# Antibody variants against a bacterial carboxymuconolactone decarboxylase-like domain-containing protein

Target sequence: MAEQPTWIQQLQQRTPQFAESYLAQRENILKDGAIPAKYKILMTMIVDAITAHPDGCANIANRARAAGASEAEINEAVEVAYLFGGTPALVTAVNAFRTS

Starting antibody Fv, with VH and VL each numbered sequentially: VH: EVQLLESGGGLVQPGGSLRLSCAASGFTLDNSLLSWVRQAPGKGLEWVSSIFLDEGLSYYADSVKGRFTISRDNSKNTLYLQMNSLRAEDTAVYYCARDTLDEDDKYYGLGVWGQGTTVTVSS VL: QAVLTQPASLSASPGASASLTCTLRSGINVGDKYIYWYQQKPGSPPQYLLRYYSDSEKQQGSGVPSRFSGSKDASANAGILLISGLQSEDEADYYCMIIQYLYKVFGGGTKLTVL

Co-folded model of the target and the binder:
């Protein structure tokens, strides 16, 4: 279980120069700018909900909390995911409320 | 009871290496962040590094980037900090800290700190 | 330019109140940030006190007395830790912290002396 590499770790092993570039771009896109970082992270949570990645939604919600997102802001992002993704997106997006 | 215990500090020459350990008890790794925070003698707190469990992503302060590596071993419930190319300015007490992201957890925030382990970089 | 600025020291009398400020540099809006507060006594690790985003979005650390509270002064771009009813055991160093993206950034700390 702990020995299975994540997709990023696999990328770092197989294509380290590309992985370094990807992680640098990811930070540059997600850091505070015209839109605070916490909100851009919530935007990625909404995309993940629409593409039906429940573990992704839980993990991204926790990154949003780490970036200073409030529970109220997470709740609203779940509602936005529902508005344009429908009930399937909502079922995935409620994984944002998982605490474990 | 949730506890963190650092070890592995000591005296090391500039350019040397040292590996710190942080043994965790009273909880299993979950959706927590684990962090290293240091404090030079008579100075303030400086965040060093954090690790997320989900994507294996680690984050580093600019002052240690490329020299320090944070890692964990879930089977031992232990966090590590590998410190290479040590400099005099790395002299500090190094704290391990746990930051749970669940507001209802009584250990929310950087709510659990170890007692620290001292690293001295001197010739 | 430091990300967070705290006064180096502050003195107040027992029973009075102390207001500790944490000023964010230009370009970072205090309204967008949780302000985290930590207490550290000599020879001990830091202890979490509280965090404050707004009156409806705040959290007190476990076992932290209610005489510790957080607020913000938007016109000063600052977080504030208020300690009322000062006691001698409140003499300590106090640190604020914010998160930029996923990096934790501490202020330089304020030494509070209770005289």
């Amino acid at each position: 279980m702990a020995e299975q590499p994540t997709w990023i770790q696999q990328l770092q092993q197989r294509t380290p120069q590309f992985a370094e570039s990807y992680l640098a771009q990811r930070e540059n896109i997600l850091k505070d700018g015209a839109i605070p970082a916490k909100y851009k992270i919530l935007m990625t949570m909404i995309v993940d909900a629409i593409t039906a990645h429940p573990d992704g939604c839980a993990n991204i919600a926790n990154r949003a909390r780490a970036a200073g997102a409030s529970e109220a802001e997470i709740n609203e992002a779940v509602e936005v995911a529902y508005l344009f993704g429908g009930t399937p997106a909502l079922v995935t997006a409620v994984n944002a409320f998982r605490t474990s | 009871e949730v506890q963190l215990l650092e070890s592995g500090g000591g005296l090391v020459q500039p350019g040397g290496s040292l590996r710190l350990s942080c043994a965790a008890s009273g909880f299993t790794l979950d959706n927590s962040l684990l962090s290293w925070v240091r404090q030079a003698p008579g100075k303030g707190l400086e965040w060093v590094s954090s690790i997320f469990l989900d994507e294996g992503l680690s984050y580093y302060a600019d002052s240690v980037k490329g020299r320090f590596t944070i890692s964990r071993d879930n089977s031992k419930n232990t966090l590590y900090l590998q410190m290479n190319s040590l400099r005099a300015e790395d002299t500090a007490v190094y704290y391990c800290a746990r930051d749970t992201l669940d507001e209802d957890d009584k250990y929310y925030g950087l709510g659990v700190w170890g007692q620290g382990t001292t690293v001295t970089v001197s010739s | 330019q430091a990300v967070l600025t705290q006064p180096a020291s502050l003195s107040a009398s027992p029973g009075a109140s102390a207001s500790l400020t944490c000023t964010l540099r230009s370009g970072i809006n205090v309204g967008d940030k949780y302000i985290y507060w930590y207490q550290q006594k000599p020879g001990s690790p830091p202890q979490y006190l509280l965090r404050y985003y707004s009156d409806s979005e705040k959290q007190q650390g476990s076992g932290v007395p209610s005489r510790f509270s957080g607020s913000k002064d938007a016109s000063a771009n600052a977080g504030i830790l208020l300690i009322s009813g000062l006691q001698s055991e409140d003499e300590a160093d106090y640190y604020c912290m914010i998160i930029q993206y996923l990096y934790k950034v501490f202020g330089g700390g304020t030494k509070l002396t209770v005289l």

All structures and binding effects described here are computed, and none has been measured.

## The light-chain loops

What happens with VL Tyr101His, which replaces a CDR-L3 ring lying against target Glu27, Leu30, Lys31, Ala37 and Ile41?

Result: The edit is predicted to be harmful, so the starting design remains the incumbent, the best design so far. The variant cannot be placed reliably on the target. Histidine may be too small and polar for this largely hydrophobic patch.

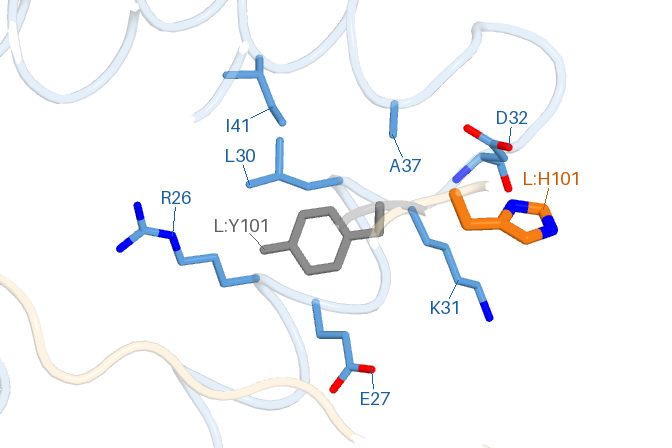
VL Tyr101His near target Glu27, Leu30 and Ile41, with the old side chain gray, the new one orange and target residues blue. These views use one predicted model apiece and draw its polar contacts as dashes; some don't hold up in repeat predictions, and the text doesn't count them.

How does VL Lys33Gln/Tyr53Asn fare, given that the lysine forms a salt bridge with target Asp32 and the tyrosine hydrogen-bonds to target Lys38 and Glu73?

Result: The predicted effect is negative, and the binding geometry becomes uncertain. Losing the charge or the tyrosine's reach could each be responsible.

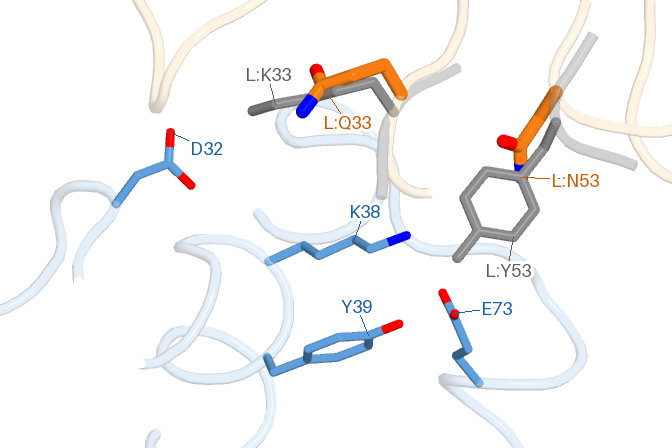
VL Lys33Gln/Tyr53Asn with target Asp32, Lys38 and Glu73.

What about VH Asp105Asn/VL Tyr34Phe, where the aspartate has no stable target contact and the tyrosine rests on target Gly68?

Result: The pair is predicted to be very helpful and is carried forward in a new incumbent. VL Phe34 meets target Gly68 and Ser70, while VH Asn105 only grazes target Thr99. VL Tyr53 also reaches target Ser70, and VL Glu57 gains hydrogen bonds to the backbone of target Glu71 and Ala72. Removing the hydroxyl may let this target loop settle closer, though neither edit is tested alone.

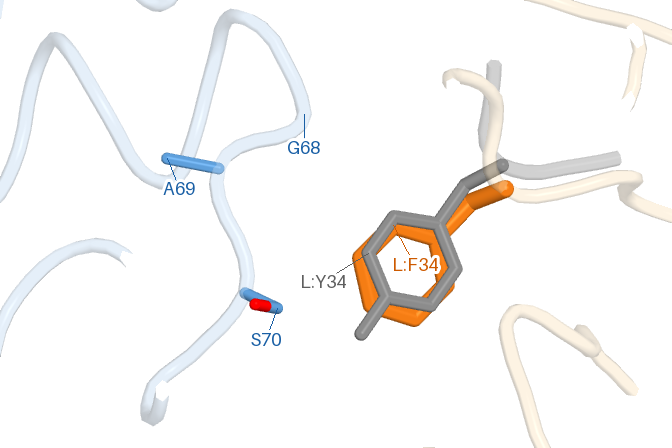
VL Tyr34Phe beside target Gly68, Ala69 and Ser70.

## Around target Arg63 and Ala66

What does VH Leu33Trp do at a CDR-H1 position that only brushes target Ala66?

Result: It is predicted to be harmful. Tryptophan lies against target Arg63 and Ala66, but VH Phe52 loses target Ala66 and VL Leu102 loses target Arg63. The bulky ring seems to gain its contacts by displacing its neighbors.

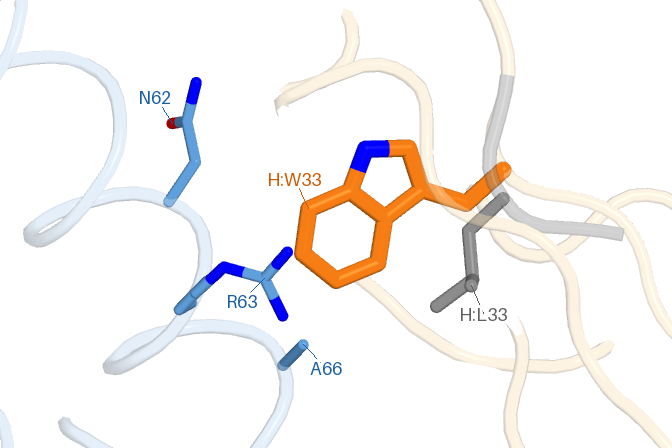
VH Leu33Trp with target Asn62, Arg63 and Ala66.

VH Asp54 touches target Asn59 and forms a salt bridge with target Arg63. What follows from VH Asp54Trp?

Result: The edit is predicted to be harmless but brings no gain, and the incumbent stays. Tryptophan contacts target Asn59 and Asn62, while the salt bridge disappears and VH Glu55 leaves target Ile8. The new packing may roughly offset these losses.

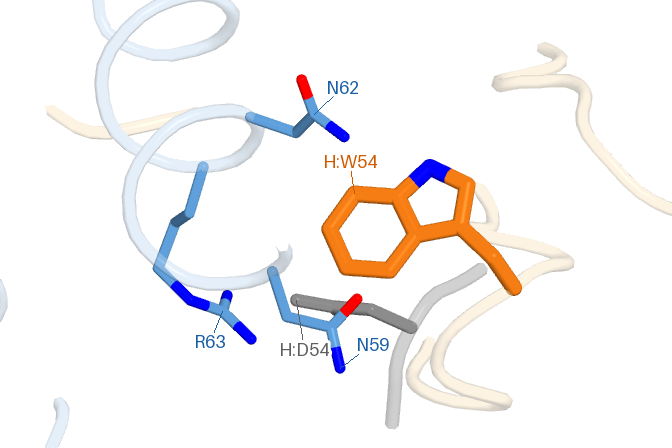
VH Asp54Trp with target Asn59, Asn62 and Arg63.

What comes of VL Leu102Pro, which replaces a side chain nestled against target Arg63, Ala66 and Ala67?

Result: The predicted effect is negative. Proline touches target Glu27 instead, and neighboring VL Tyr101 trades target Lys31 for Ala67. Proline's constrained backbone probably reshapes CDR-L3, besides removing leucine's cover of the helix.

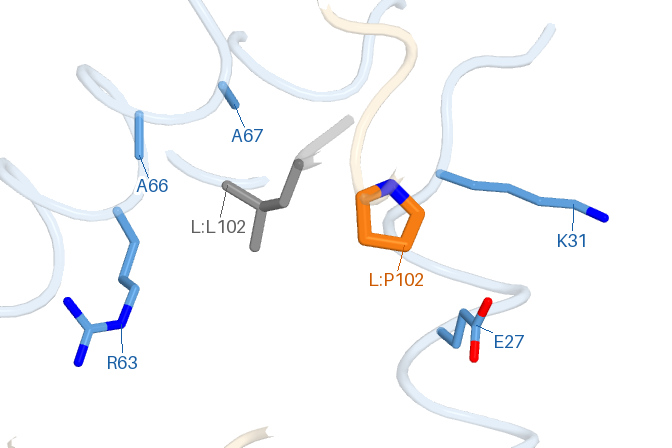
VL Leu102Pro with target Glu27, Arg63, Ala66 and Ala67.

How does VH Phe52Tyr, which adds a hydroxyl to the ring resting on target Arg63 and Ala66, compare with the incumbent?

Result: The predicted effect is neutral, and the edit is not kept. Tyrosine retains only a glancing contact with target Ala66. The contacts do not explain why this costs so little.

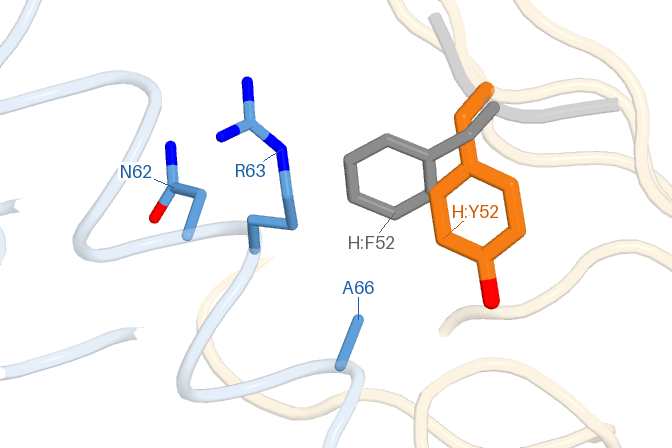
VH Phe52Tyr beside target Asn62, Arg63 and Ala66.

And VH Phe52Gln/Tyr59Gln, which replaces that same phenylalanine along with a tyrosine that has no lasting target contact?

Result: This variant is predicted to be harmful. Neither glutamine holds a target contact, and VL Leu102 comes away from target Arg63, Ala66 and Ala67. One or both rings may support the adjacent light-chain loop.

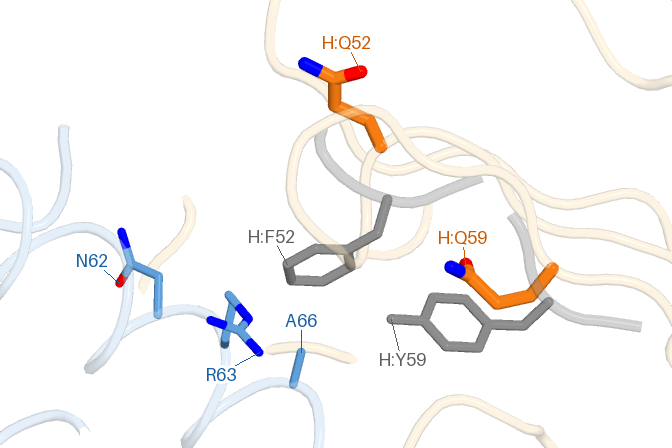
VH Phe52Gln/Tyr59Gln with target Asn62, Arg63 and Ala66.

## The target loops facing VL

VL Glu57 sits against target Ser70 and Glu71 and hydrogen-bonds to the backbone of target Glu71 and Ala72. What is the effect of VL Glu57Asn?

Result: The predicted effect is strongly negative, and no dependable model of the complex emerges. A carboxylate suits the exposed backbone NH groups at the start of a helix, and the shorter, neutral asparagine probably cannot take its place.

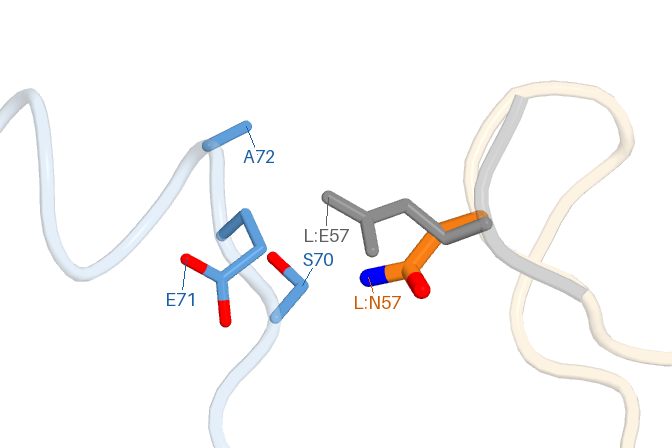
VL Glu57Asn, laid onto the incumbent's pose, with target Ser70, Glu71 and Ala72.

What does VL Tyr101Leu do where tyrosine covers target Glu27, Leu30, Lys31, Ala37 and Ile41 and now makes a backbone hydrogen bond with target Asp32?

Result: It is predicted to be very harmful, leaving the antibody's placement uncertain. Since histidine also falls short, neither a small ring nor hydrophobicity alone appears sufficient. The patch likely needs a broad aromatic face.

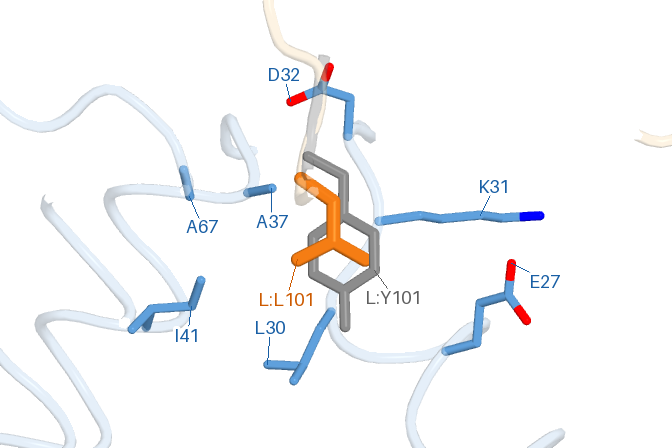
VL Tyr101Leu among target Glu27, Leu30, Lys31, Ala37 and Ile41.

In the incumbent, VL Lys33 makes only faint contact with target Asp32. How does VL Lys33Arg compare?

Result: The edit is predicted to be helpful and joins the incumbent. Arginine forms a salt bridge with target Asp32, although VL Tyr101 loses its backbone hydrogen bond to that residue. Arginine's longer reach and broad charged tip probably engage the carboxylate more readily.

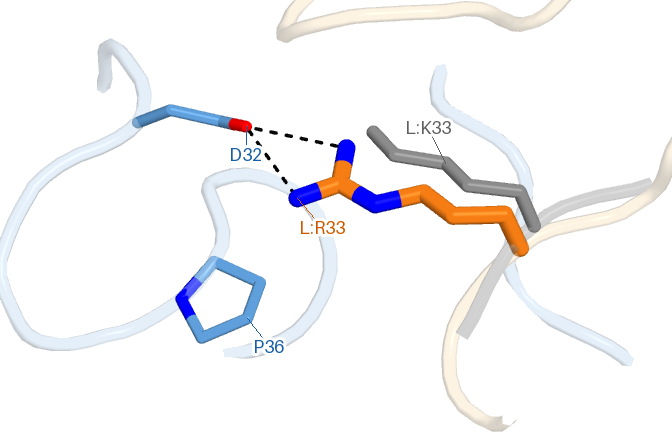
VL Lys33Arg beside target Asp32 and Pro36.

What happens with VL Phe34Leu, where the ring lies over target Gly68 and Ser70?

Result: A large negative effect is predicted. Leucine keeps target Gly68 but not Ser70, VL Asp32 loses a hydrogen bond to target Tyr39, and CDR-H3 picks up contacts with target Arg98. A flat ring likely fits over the glycine-containing loop better than a branched side chain does.

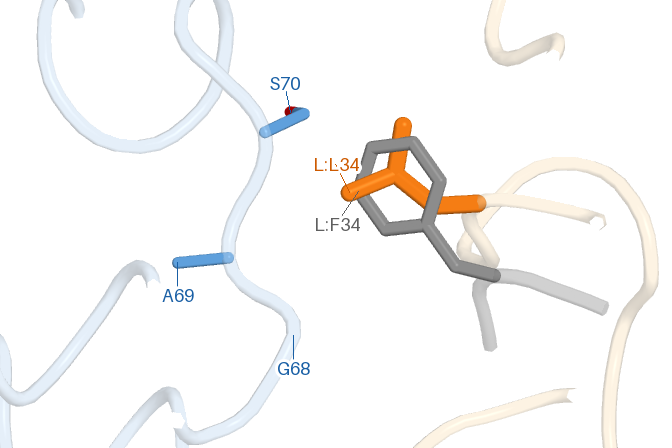
VL Phe34Leu beside target Gly68, Ala69 and Ser70.

What follows from VL Arg33Asn, at the position now paired with target Asp32?

Result: The edit is predicted to be very harmful. Asparagine makes no persistent target contact, and VL Tyr53 loses its packing against target Glu73. This supports the inference that the site rewards both length and positive charge.

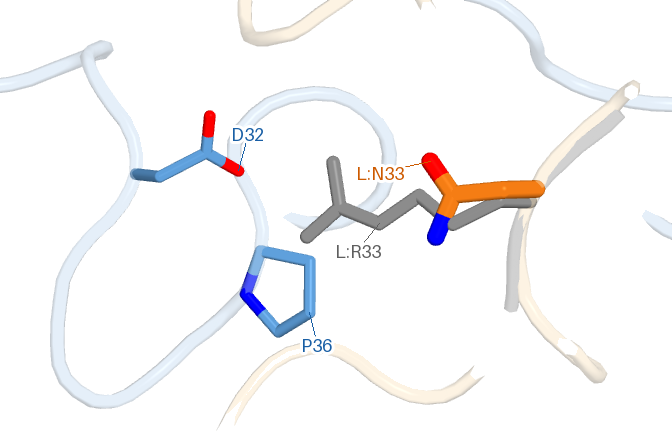
VL Arg33Asn beside target Asp32 and Pro36.

The antibody's own VL Asp32 makes a backbone hydrogen bond with target Lys38, and both touches and hydrogen-bonds to target Tyr39. How does VL Asp32Ile fare?

Result: The predicted effect is strongly negative, and the complex is too uncertain to show new contacts. Isoleucine's side chain cannot form hydrogen bonds, and its branching may also disturb CDR-L1.

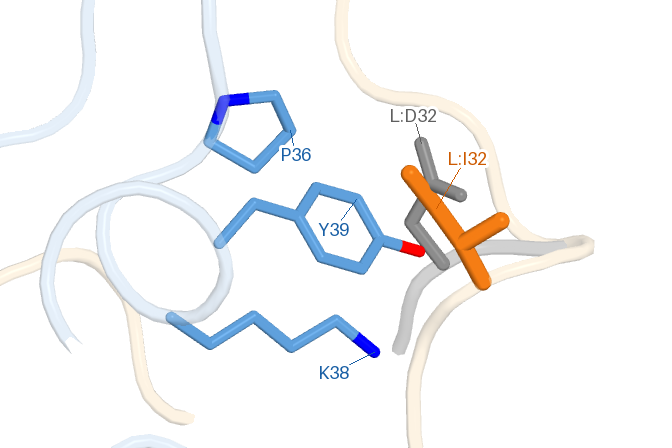
VL Asp32Ile, laid onto the incumbent's pose, with target Pro36, Lys38 and Tyr39.

## Charged patches facing CDR-L2 and CDR-H2

VH Tyr108 rests on target Arg65 and Ala66, while VL Tyr53 hydrogen-bonds to target Lys38 and Glu73 and lies against target Ser70. What does VH Tyr108Ser/VL Tyr53Lys do?

Result: The pair is predicted to be harmful. Serine keeps target Ala66 and hydrogen-bonds to the backbone of target Arg65. Lysine forms a salt bridge with target Glu73 but sits near positive target Lys38, and VL Arg33 loses its salt bridge. Repulsion may contribute, though the edits cannot be separated.

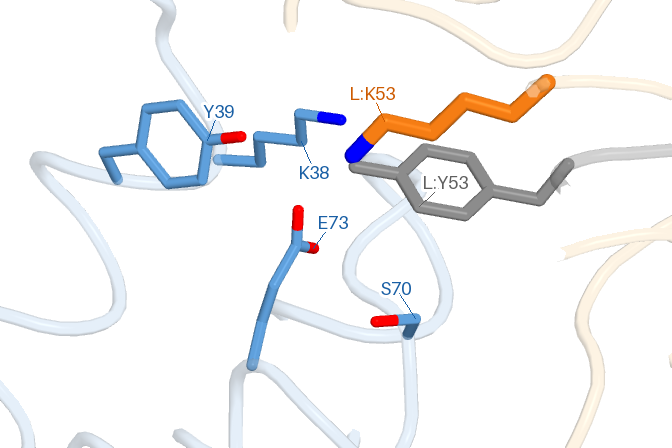
VL Tyr53Lys with target Lys38, Ser70 and Glu73.

What about VH Asp104Ile/VL Tyr53Arg, which replaces that same VL tyrosine and an aspartate that just skims target Thr99?

Result: Here the predicted effect is strongly negative. Isoleucine finds no stable contact. Arginine pairs with target Glu73 and hydrogen-bonds to target Tyr39, which loses its bond to VL Asp32. Positive charge again lies near target Lys38 and may be costly, but the VH edit could share the blame.

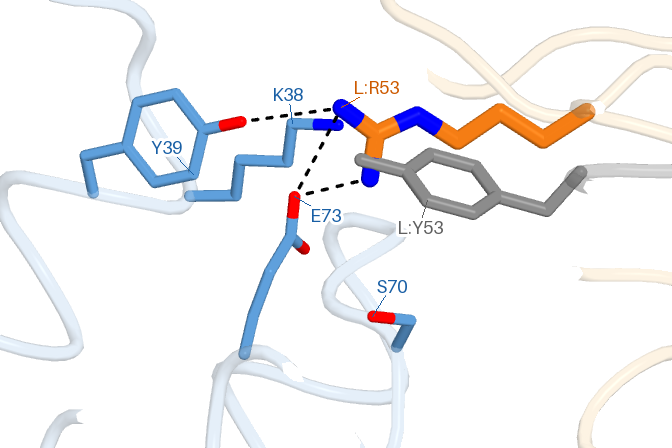
VL Tyr53Arg with target Lys38, Tyr39 and Glu73.

VH Glu55 forms salt bridges with target Arg26 and Arg63, touches target Ile8 and makes a backbone hydrogen bond with target Thr6. What comes of VH Glu55Asp?

Result: The predicted effect is positive, and the variant becomes the incumbent. Aspartate keeps the bridge to target Arg63 but not Arg26, rests on target Thr6 and makes a backbone hydrogen bond with target Gln9. VL Glu57 also gains a hydrogen bond to target Ser70. The shorter acid may seat CDR-H2 more comfortably against the target's N-terminal segment.

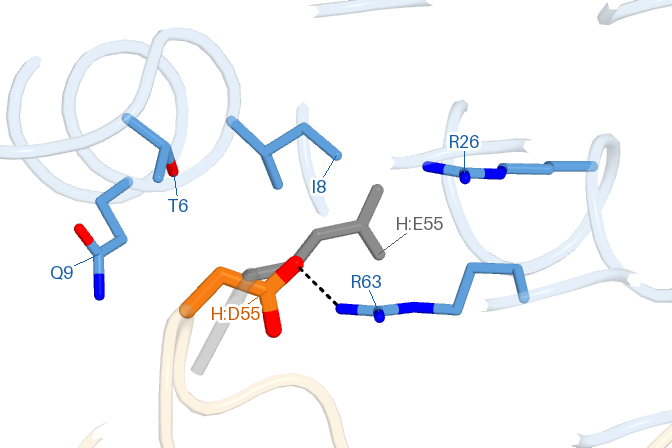
VH Glu55Asp with target Thr6, Gln9, Arg26 and Arg63.

How does VL Tyr53Ser fare, putting a small hydroxyl side chain where tyrosine contacts target Lys38, Ser70 and Glu73?

Result: It is predicted to be harmful. Serine holds no target contact, and VL Glu57 loses its packing and hydrogen bond with target Glu71. The ring probably supplies both a packing surface and the reach to place a hydroxyl between opposite charges.

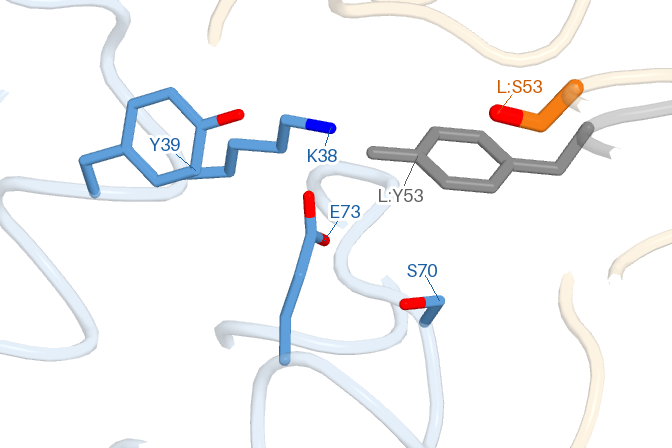
VL Tyr53Ser with target Lys38, Ser70 and Glu73.

## The whole interface

The best design overall carries VH Glu55Asp/Asp105Asn and VL Lys33Arg/Tyr34Phe. It is predicted to be far better than the start, with moderate confidence in the modelled interface.

Its sequence: VH: EVQLLESGGGLVQPGGSLRLSCAASGFTLDNSLLSWVRQAPGKGLEWVSSIFLDDGLSYYADSVKGRFTISRDNSKNTLYLQMNSLRAEDTAVYYCARDTLDEDNKYYGLGVWGQGTTVTVSS VL: QAVLTQPASLSASPGASASLTCTLRSGINVGDRFIYWYQQKPGSPPQYLLRYYSDSEKQQGSGVPSRFSGSKDASANAGILLISGLQSEDEADYYCMIIQYLYKVFGGGTKLTVL

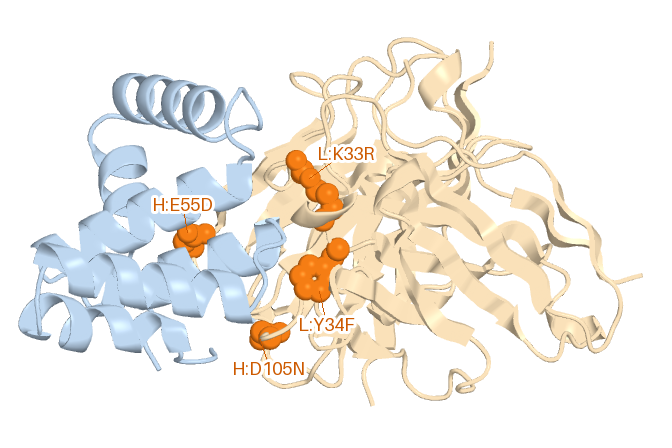
The final complex, with the target pale blue, the antibody pale orange and side chains that differ from the start as orange spheres.

On the light chain, the predictions favor aromatic rings in distinct roles: VL Tyr101 covering the patch around target Leu30 and Ile41, VL Phe34 lying over target Gly68 and Ser70, and VL Tyr53 linking target Lys38 and Glu73. Around them, they favor VL Arg33 for target Asp32, VL Asp32 for target Tyr39, and the long acid VL Glu57 for the backbone of target Glu71 and Ala72.

Near target Arg63 and Ala66, they favor a short acid at VH position 55 and hydrophobic cover from VL Leu102, probably supported by an aromatic ring at VH position 52. VH position 54 is more permissive, accepting aspartate or tryptophan.

The predictions argue against shrinking those light-chain rings, neutralizing the charged VL contacts, crowding VH position 33 with tryptophan or putting proline at VL position 102. Positive charge beside target Lys38 also looks unfavorable, though that evidence comes only from paired edits.